# Mutating a nanobody against a cyanobacterial Rieske protein

The target is a Rieske (2Fe-2S) domain-containing protein from Cyanobacteriota, or possibly one domain of it. Rieske domains typically use their iron-sulfur cluster to transfer electrons. The site considered here consists mostly of loops and strands.

Target sequence: MRRRTFLSWAGFGWMMSRIPAALTAFLAACTGQQRSATGLETVGTIADLDAKGILQTESPAPILVIRNPTDPKTLIAVNSTCTHQGCLVAWNAERKSFVCPCHGAAYAADGSVQKEPATKALTTYPVQVDGQNVQVKLG

Starting nanobody (VHH, 117 residues): QVQLVESGGGLVQAGGSLRLSCAASGITFSEYYMAWYRQDPGKQRALVARIGRRGSTYYDDSVKGRFTISRDNAKNTVHLQMNSLKPEDTAVYYCNALGLKNADNYWGQGTQVTVSS

Here is the predicted structure of the unmutated complex.
């Protein structure tokens, strides 16, 4: 019946006192998620895209990145939220379409509607490559 | 060889709670979006809740504040905590795994949830 005391307060306080302010700033820089001031979000690398066929983020938005199947030098970024009822779409490379698992809605690589019940296109985003990094402009 | 096995369904009185569990095997669980869907008789499956690989969540408006989806990647399980249950929550609930890497879409066999007034 004493399981509520499992979290020791003393151990946590001890660790905080051993990390000087300069080291704390260094650790925050190493562990923090940083966002580009230009609204660019790095979503992965070209190597990952080619190995996996897609890149994906969950935050701040659910985004999928693919190579354009008709022009592979071009990358495409879409909001992967299905415009019918908010399920996530997946990229089907054989069909060259984004397919929603909920009700079978489908979208072309450019996000345009291919199959009901969707009636609105997926939101798209500008995408660029900077070195090895694939970046998507949000906002 | 992929298996999703739901458990935790059953009969419960309105206002009560249930915890659904789904155990996954045959996939690299941490690479998959996990979700719970419901199906009413004569209707298509509808998304109830989804949890991403890194823990982002989505809920249908009808269950926000009452249901909580969670995942345990060490145990390859996803859960749906269903609180403040209403008779309209009665449905078959399905576990779903969506693999964005290969566009794989796997379903469990479903578990019945029945909420009596």
């Amino acid at each position: 019946m004493r399981r509520r005391t499992f979290l020791s307060w003393a151990g946590f306080g001890w660790m905080m006192s051993r990390i000087p302010a300069a080291l704390t700033a260094f650790l925050a820089a190493c562990t923090g998620q940083q966002r580009s001031a230009t609204g660019l979000e790095t979503v992965g690398t070209i190597a990952d895209l080619d190995a996996k066929g897609i890149l994906q983020t969950e935050s701040p938005a659910p985004i999928l990145v693919i190579r354009n199947p008709t022009d592979p030098k071009t990358l495409i970024a879409v909001n992967s939220t299905c415009t019918h009822q908010g399920c996530l779409v997946a990229w089907n490379a054989e069909r060259k379409s984004f397919v929603c698992p909920c009700h079978g809605a489908a979208y072309a690589a450019d996000g345009s509607v291919q199959k009901e019940p969707a009636t609105k296109a997926l939101t798209t985003y500008p995408v660029q490559v900077d070195g090895q990094n694939v970046q998507v402009k949000l906002g | 060889q992929v298996q999703l096995v739901e458990s935790g369904g059953g009969l419960v009185q309105a206002g009560g709670s249930l915890r659904l569990s789904c155990a996954a095997s045959g996939i690299t669980f941490s690479e998959y979006y996990m979700a719970w869907y419901r199906q009413d008789p004569g209707k298509q499956r509808a998304l109830v809740a989804r949890i991403g690989r890194r823990g982002s969540t989505y809920y249908d408006d009808s269950v926000k504040g009452r249901f909580t989806i969670s995942r345990d990647n060490a145990k390859n399980t996803v859960h749906l905590q269903m609180n403040s249950l209403k008779p309209e929550d009665t449905a078959v609930y399905y576990c779903n795994a969506l693999g964005l890497k290969n566009a794989d879409n796997y379903w469990g066999q479903g578990t019945q949830v029945t909420v009596s007034s």

Residues are numbered sequentially along each chain, without an antibody numbering scheme. Every structure and binding verdict here came from computation, not experiment. A script chose the mutations, and each candidate was built on and compared with the best so far, called the working design.

## p.Lys101Val

Lys101, in the binder's CDR3, had no contacts to assign, because the starting nanobody could not be placed reliably on the target. Valine left the prediction essentially unchanged and was not kept, although it was modelled against the target's Ile54.

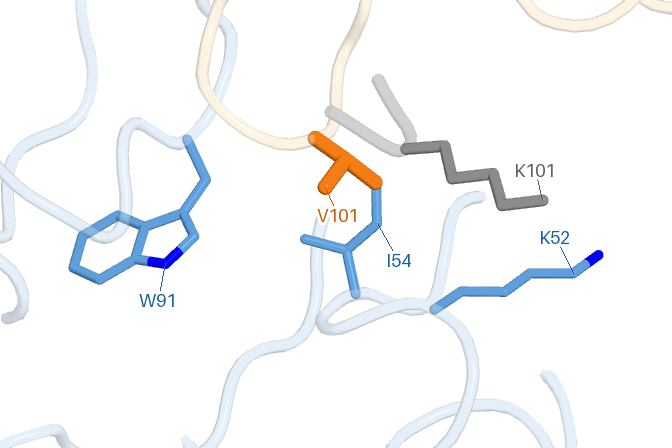
The binder's p.Lys101Val near target Lys52, Ile54 and Trp91, with the old side chain gray, the new one orange and target residues blue. Dashes in these pictures mark polar contacts in a single prediction; the description keeps to bonds found in a majority of the models.

## p.Arg54Leu/p.Leu100Gln

This candidate changed Arg54 in CDR2 and Leu100 in CDR3, both still without dependable contacts. The calculation favored the pair, which became the working design.

Leu54 lay against the target's Glu58 and hydrogen-bonded to it through its own backbone. Gln100 hydrogen-bonded to target Gln56, Ser80 and the Val89 backbone, paired backbone to backbone with Trp91, and rested on Leu64 and Ala90. Glutamine's amide plausibly anchored the loop as leucine could not, but neither mutation was tested alone.

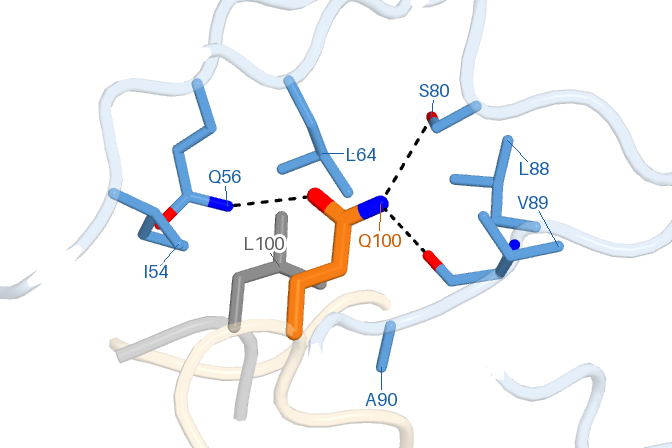
The binder's p.Leu100Gln among target residues including Gln56, Leu64, Ser80, Val89 and Ala90.

## p.Lys101Val

The binder's Lys101 now sat against the target's Lys52 and Ile54. The predicted effect of valine was positive, and it was carried forward. Val101 retained only the Ile54 contact, probably offering a good nonpolar partner while removing a positive charge from beside the target's lysine.

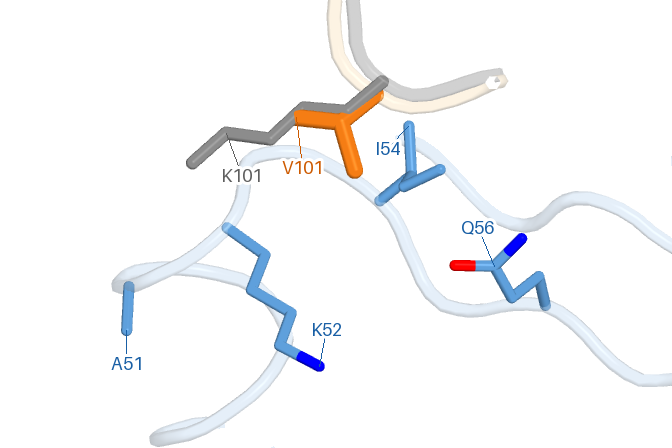
The binder's p.Lys101Val beside target Ala51, Lys52, Ile54 and Gln56.

## p.Arg50Tyr

In CDR2, Arg50 hydrogen-bonded to the backbone of target Gly86 and leaned on Leu88. Tyrosine was strongly disfavored by the calculation and was dropped. No reliable binding arrangement remained, perhaps because nothing in this version of the binder compensated for the lost hydrogen bond.

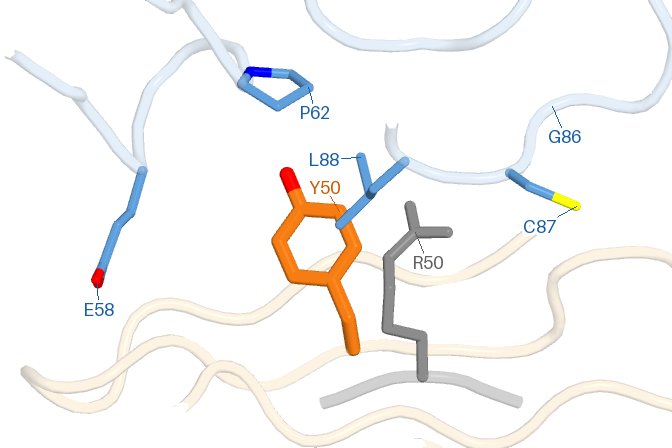
The binder's p.Arg50Tyr near target Gly86, Cys87 and Leu88.

## p.Tyr33Lys/p.Ser56Asn

Tyr33 in CDR1 touched the target's Glu58 and Leu88, while Ser56 in CDR2 held Glu58 with backbone and side-chain hydrogen bonds. Together, the mutations had a large negative predicted effect and were discarded. The complex became uncertain. A charge beside the target's Leu88 may have been unwelcome, but asparagine's share is unknown.

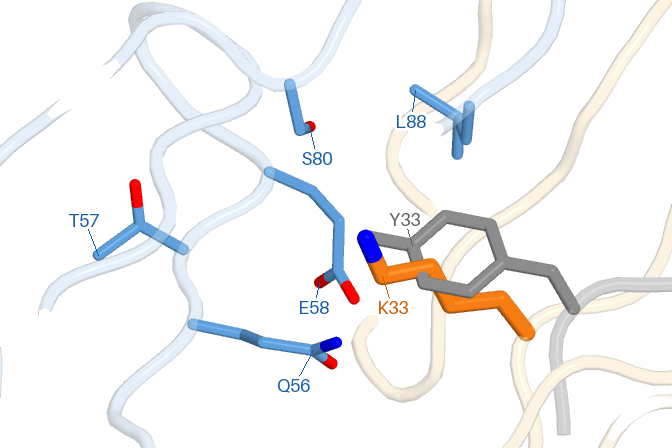
The binder's p.Tyr33Lys near target Glu58 and Leu88.

## p.Tyr33Phe/p.Val101Phe

Phenylalanine replaced both Tyr33, which touched target Glu58 and Leu88, and Val101, which touched target Ile54. The calculation heavily disfavored this candidate, so the working design stood. With no trustworthy placement, the missing hydroxyl and the added bulk could not be told apart as causes.

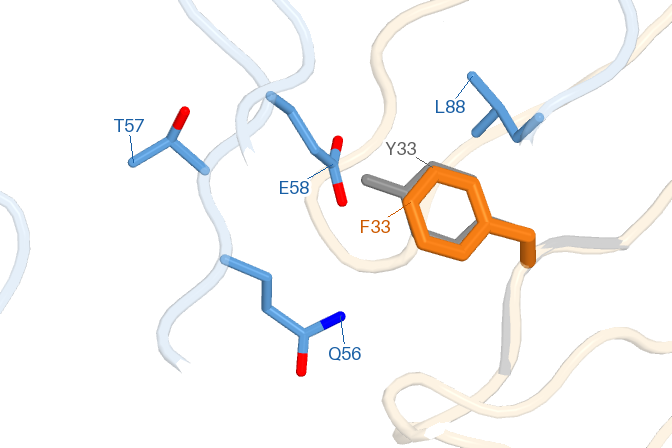
The binder's p.Tyr33Phe, laid onto the earlier design's pose, near target Glu58 and Leu88.

## p.Ser56Tyr

The binder's Ser56 was both touching and hydrogen-bonding to target Glu58. Tyrosine made no real difference to the prediction, and serine stayed. The ring contacted the target's Glu58 and Ser59 without those hydrogen bonds, so broader packing may have offset their loss.

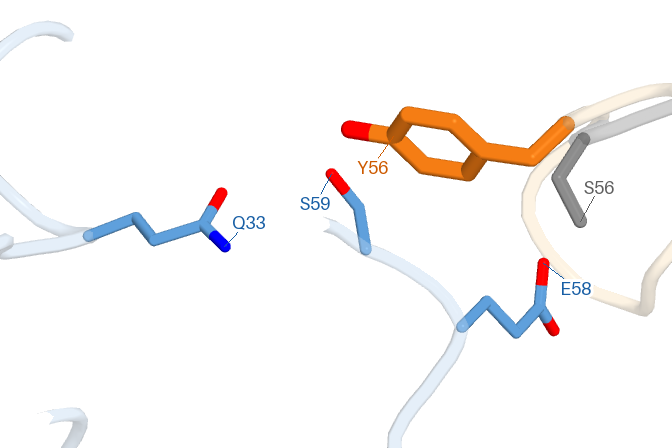
The binder's p.Ser56Tyr beside target Glu58 and Ser59.

## p.Tyr33Ile

This time the binder's Tyr33, spanning target Glu58 and Leu88, was changed alone. The predicted effect was negative, and tyrosine remained. Ile33 reached only Leu88, and the binder's Gln100 lost its hydrogen bond to target Ser80. Those losses apparently went uncompensated in this background.

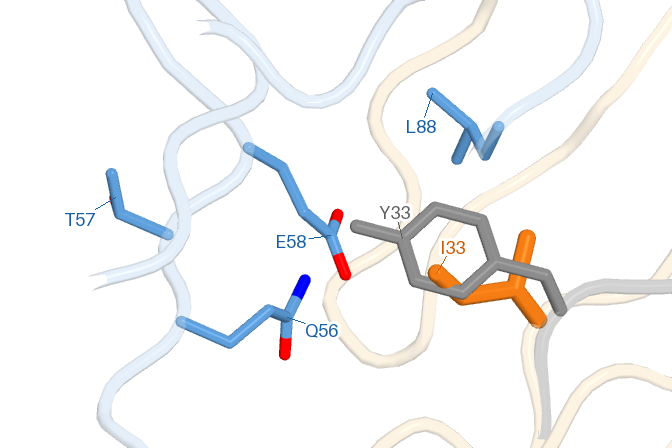
The binder's p.Tyr33Ile near target Glu58 and Leu88.

## p.Arg50Tyr/p.Gly99Tyr

The binder's Arg50 still engaged the target's Gly86 backbone and Leu88, whereas Gly99 in CDR3 only grazed target Ala90. Strongly favored by the calculation, this double mutant became the working design.

Tyr50 rested on Leu88, Tyr99 merely brushed the target's Lys52 and Ala90, and the binder's Leu98 gained a contact with Ala90. Since p.Arg50Tyr alone had fared badly on the same parent, Tyr99 made the difference, though it was never tested by itself. Its sparse contacts explain little, but replacing a flexible glycine may have steadied CDR3.

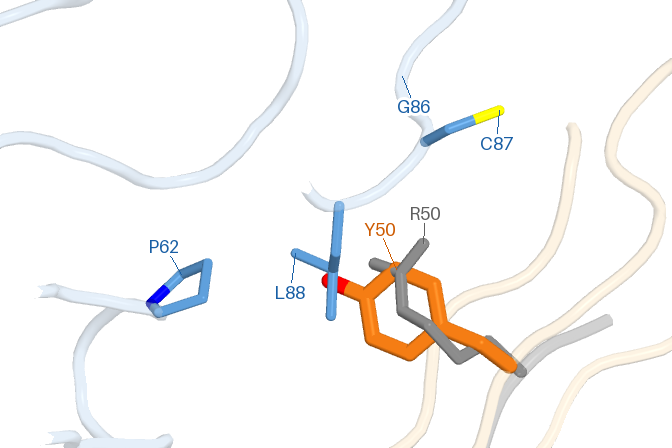
The binder's p.Arg50Tyr beside target Gly86, Cys87 and Leu88.

## p.Tyr50Ser

The binder's new Tyr50 lay on target Leu88. Shrinking it to serine was disfavored by the calculation, so tyrosine was retained. Ser50 made no persistent target contact, and the bond from binder Gln100 to target Ser80 disappeared. The position probably needed enough length to reach Leu88.

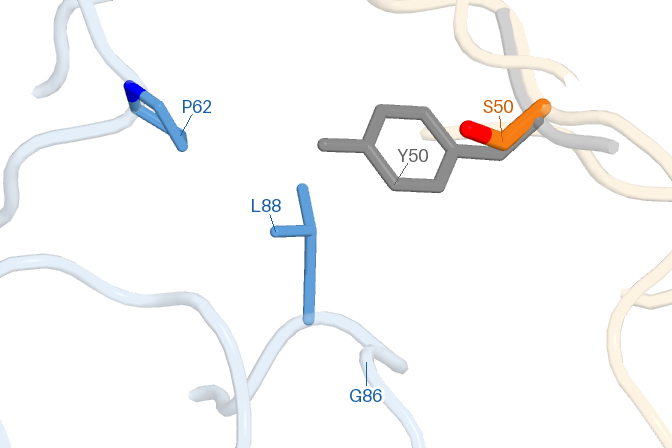
The binder's p.Tyr50Ser near target Pro62, Gly86 and Leu88.

## p.Gly52Arg/p.Ala103Phe

Gly52 in CDR2 skimmed the target's Glu58, and Ala103 in CDR3 sat against its Ala90 and Asn92. Enlarging both had a sharply negative predicted effect, and neither change was kept. The binder could no longer be positioned with confidence, possibly through crowding at either site.

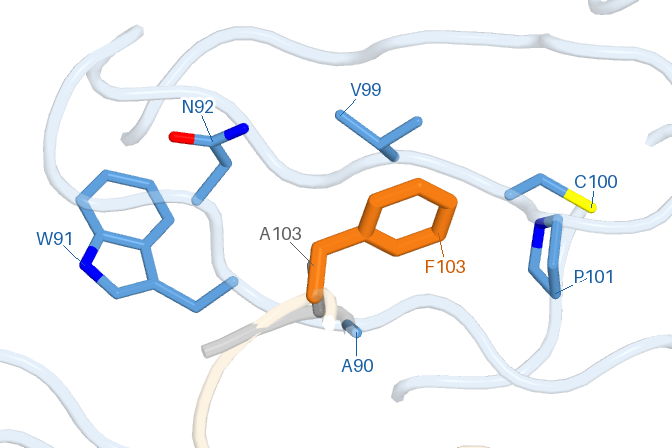
The binder's p.Ala103Phe near target Ala90, Trp91 and Asn92.

## p.Tyr33His/p.Leu54Trp

The binder's Tyr33 contacted target Glu58 and Leu88, and its Leu54 met Glu58 through packing and a backbone hydrogen bond. The calculation disfavored the pair by a wide margin, leaving the working design unchanged. No dependable complex emerged. Both mutations bordered Glu58 and either might have disturbed the fit there.

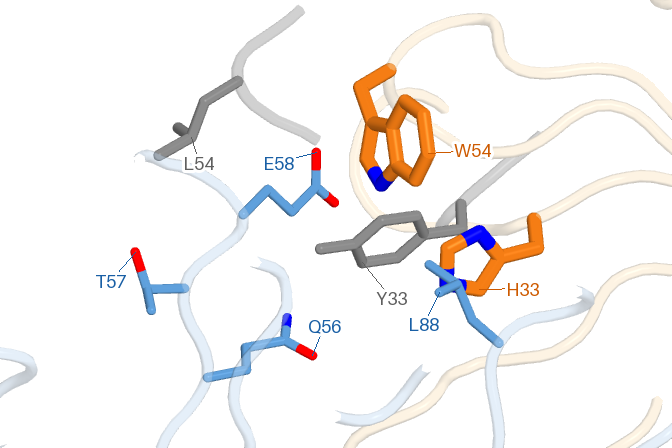
The binder's p.Tyr33His/p.Leu54Trp around target Gln56, Thr57, Glu58 and Leu88.

## p.Leu98Trp/p.Ala103Tyr

In CDR3, Leu98 nestled against target Leu88, Ala90 and Pro101, with Ala103 against Ala90 and Asn92. The predicted effect was strongly negative, and the candidate was set aside. Its placement was unresolved, and two large rings may simply have overfilled the space around the target's Ala90.

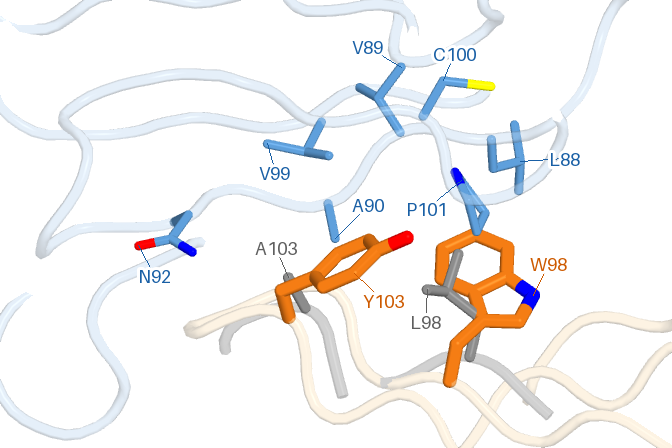
The binder's p.Leu98Trp/p.Ala103Tyr near target Leu88, Ala90, Asn92 and Pro101.

## p.Tyr33Ile

The binder's Tyr33 still touched target Glu58 and Leu88, now in a design carrying Tyr50 and Tyr99. Here the calculation favored isoleucine, and it joined the working design.

As before, Ile33 contacted only Leu88, and binder Gln100 lost its bond to target Ser80. This time, however, the binder's Gly55 gained a backbone hydrogen bond to Glu58. In this background the smaller side chain may have let CDR2 settle more favorably around that glutamate.

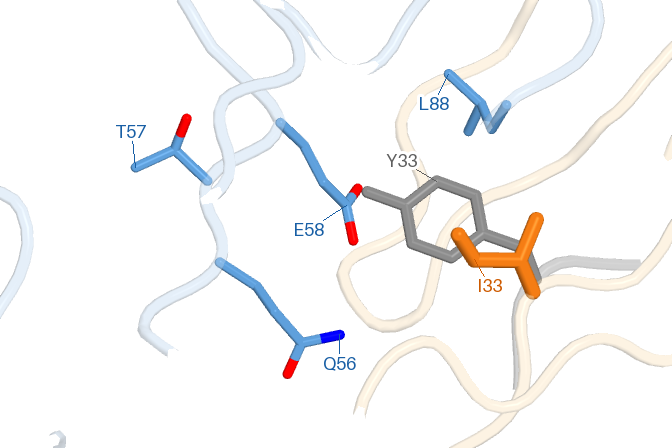
The binder's p.Tyr33Ile alongside target Gln56, Thr57, Glu58 and Leu88.

## p.Ser56Phe

The binder's Ser56 continued to hold target Glu58 through backbone and side chain. Phenylalanine was neutral in the calculation and was not adopted. It kept the backbone bond and touched the target's Glu58 and Ser59, apparently trading a side-chain hydrogen bond for packing.

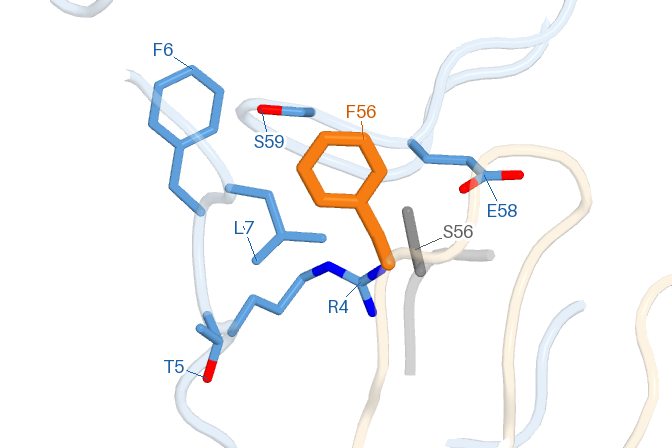
The binder's p.Ser56Phe near target Glu58 and Ser59.

## p.Tyr33Ile/p.Arg50Tyr/p.Arg54Leu/p.Gly99Tyr/p.Leu100Gln/p.Lys101Val

These six mutations made up the best design, which the calculation favored far above the start and modelled with a confident interface.

Final sequence: QVQLVESGGGLVQAGGSLRLSCAASGITFSEYIMAWYRQDPGKQRALVAYIGRLGSTYYDDSVKGRFTISRDNAKNTVHLQMNSLKPEDTAVYYCNALYQVNADNYWGQGTQVTVSS

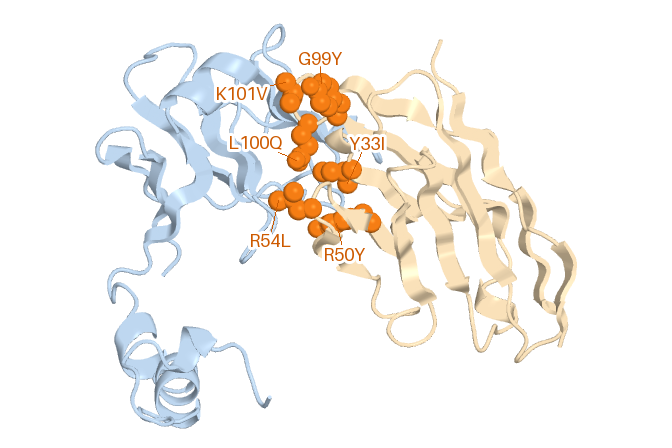
The final complex, with the target pale blue, the binder pale orange and side chains that differ from the start as orange spheres.

## What the target wants from a binder

The predictions favored a CDR3 combining a polar anchor with modest nonpolar side chains. Gln100 bonded to the target's Gln56, Val89 and Trp91, while its bond to Ser80 was dispensable. Binder Leu98 covered target Ala90 and Pro101, Val101 met Ile54, and Ala103 met Asn92.

The target's Leu88 was best served by binder Ile33 and Tyr50, but context mattered. Tyr50 was favored only together with Tyr99, and Ile33 only once both were present. Target Glu58 drew backbone hydrogen bonds from binder residues 53 to 56, with position 56 accepting serine or an aromatic ring about equally.

Other modelled contacts were never probed by mutation. Binder Glu31 formed a salt bridge with target Lys52, although binder Arg53 put a like charge nearby. Framework residues Tyr37, Gln44, Arg45 and Leu47 met the target's Cys87, Cys102 and His103.

The predictions argued against lysine at binder position 101 and a side chain as short as serine at 50. Bulky replacements at 52, 54, 98, 101 and 103 also warrant caution, though each appeared only in a disfavored pair and none could be blamed alone.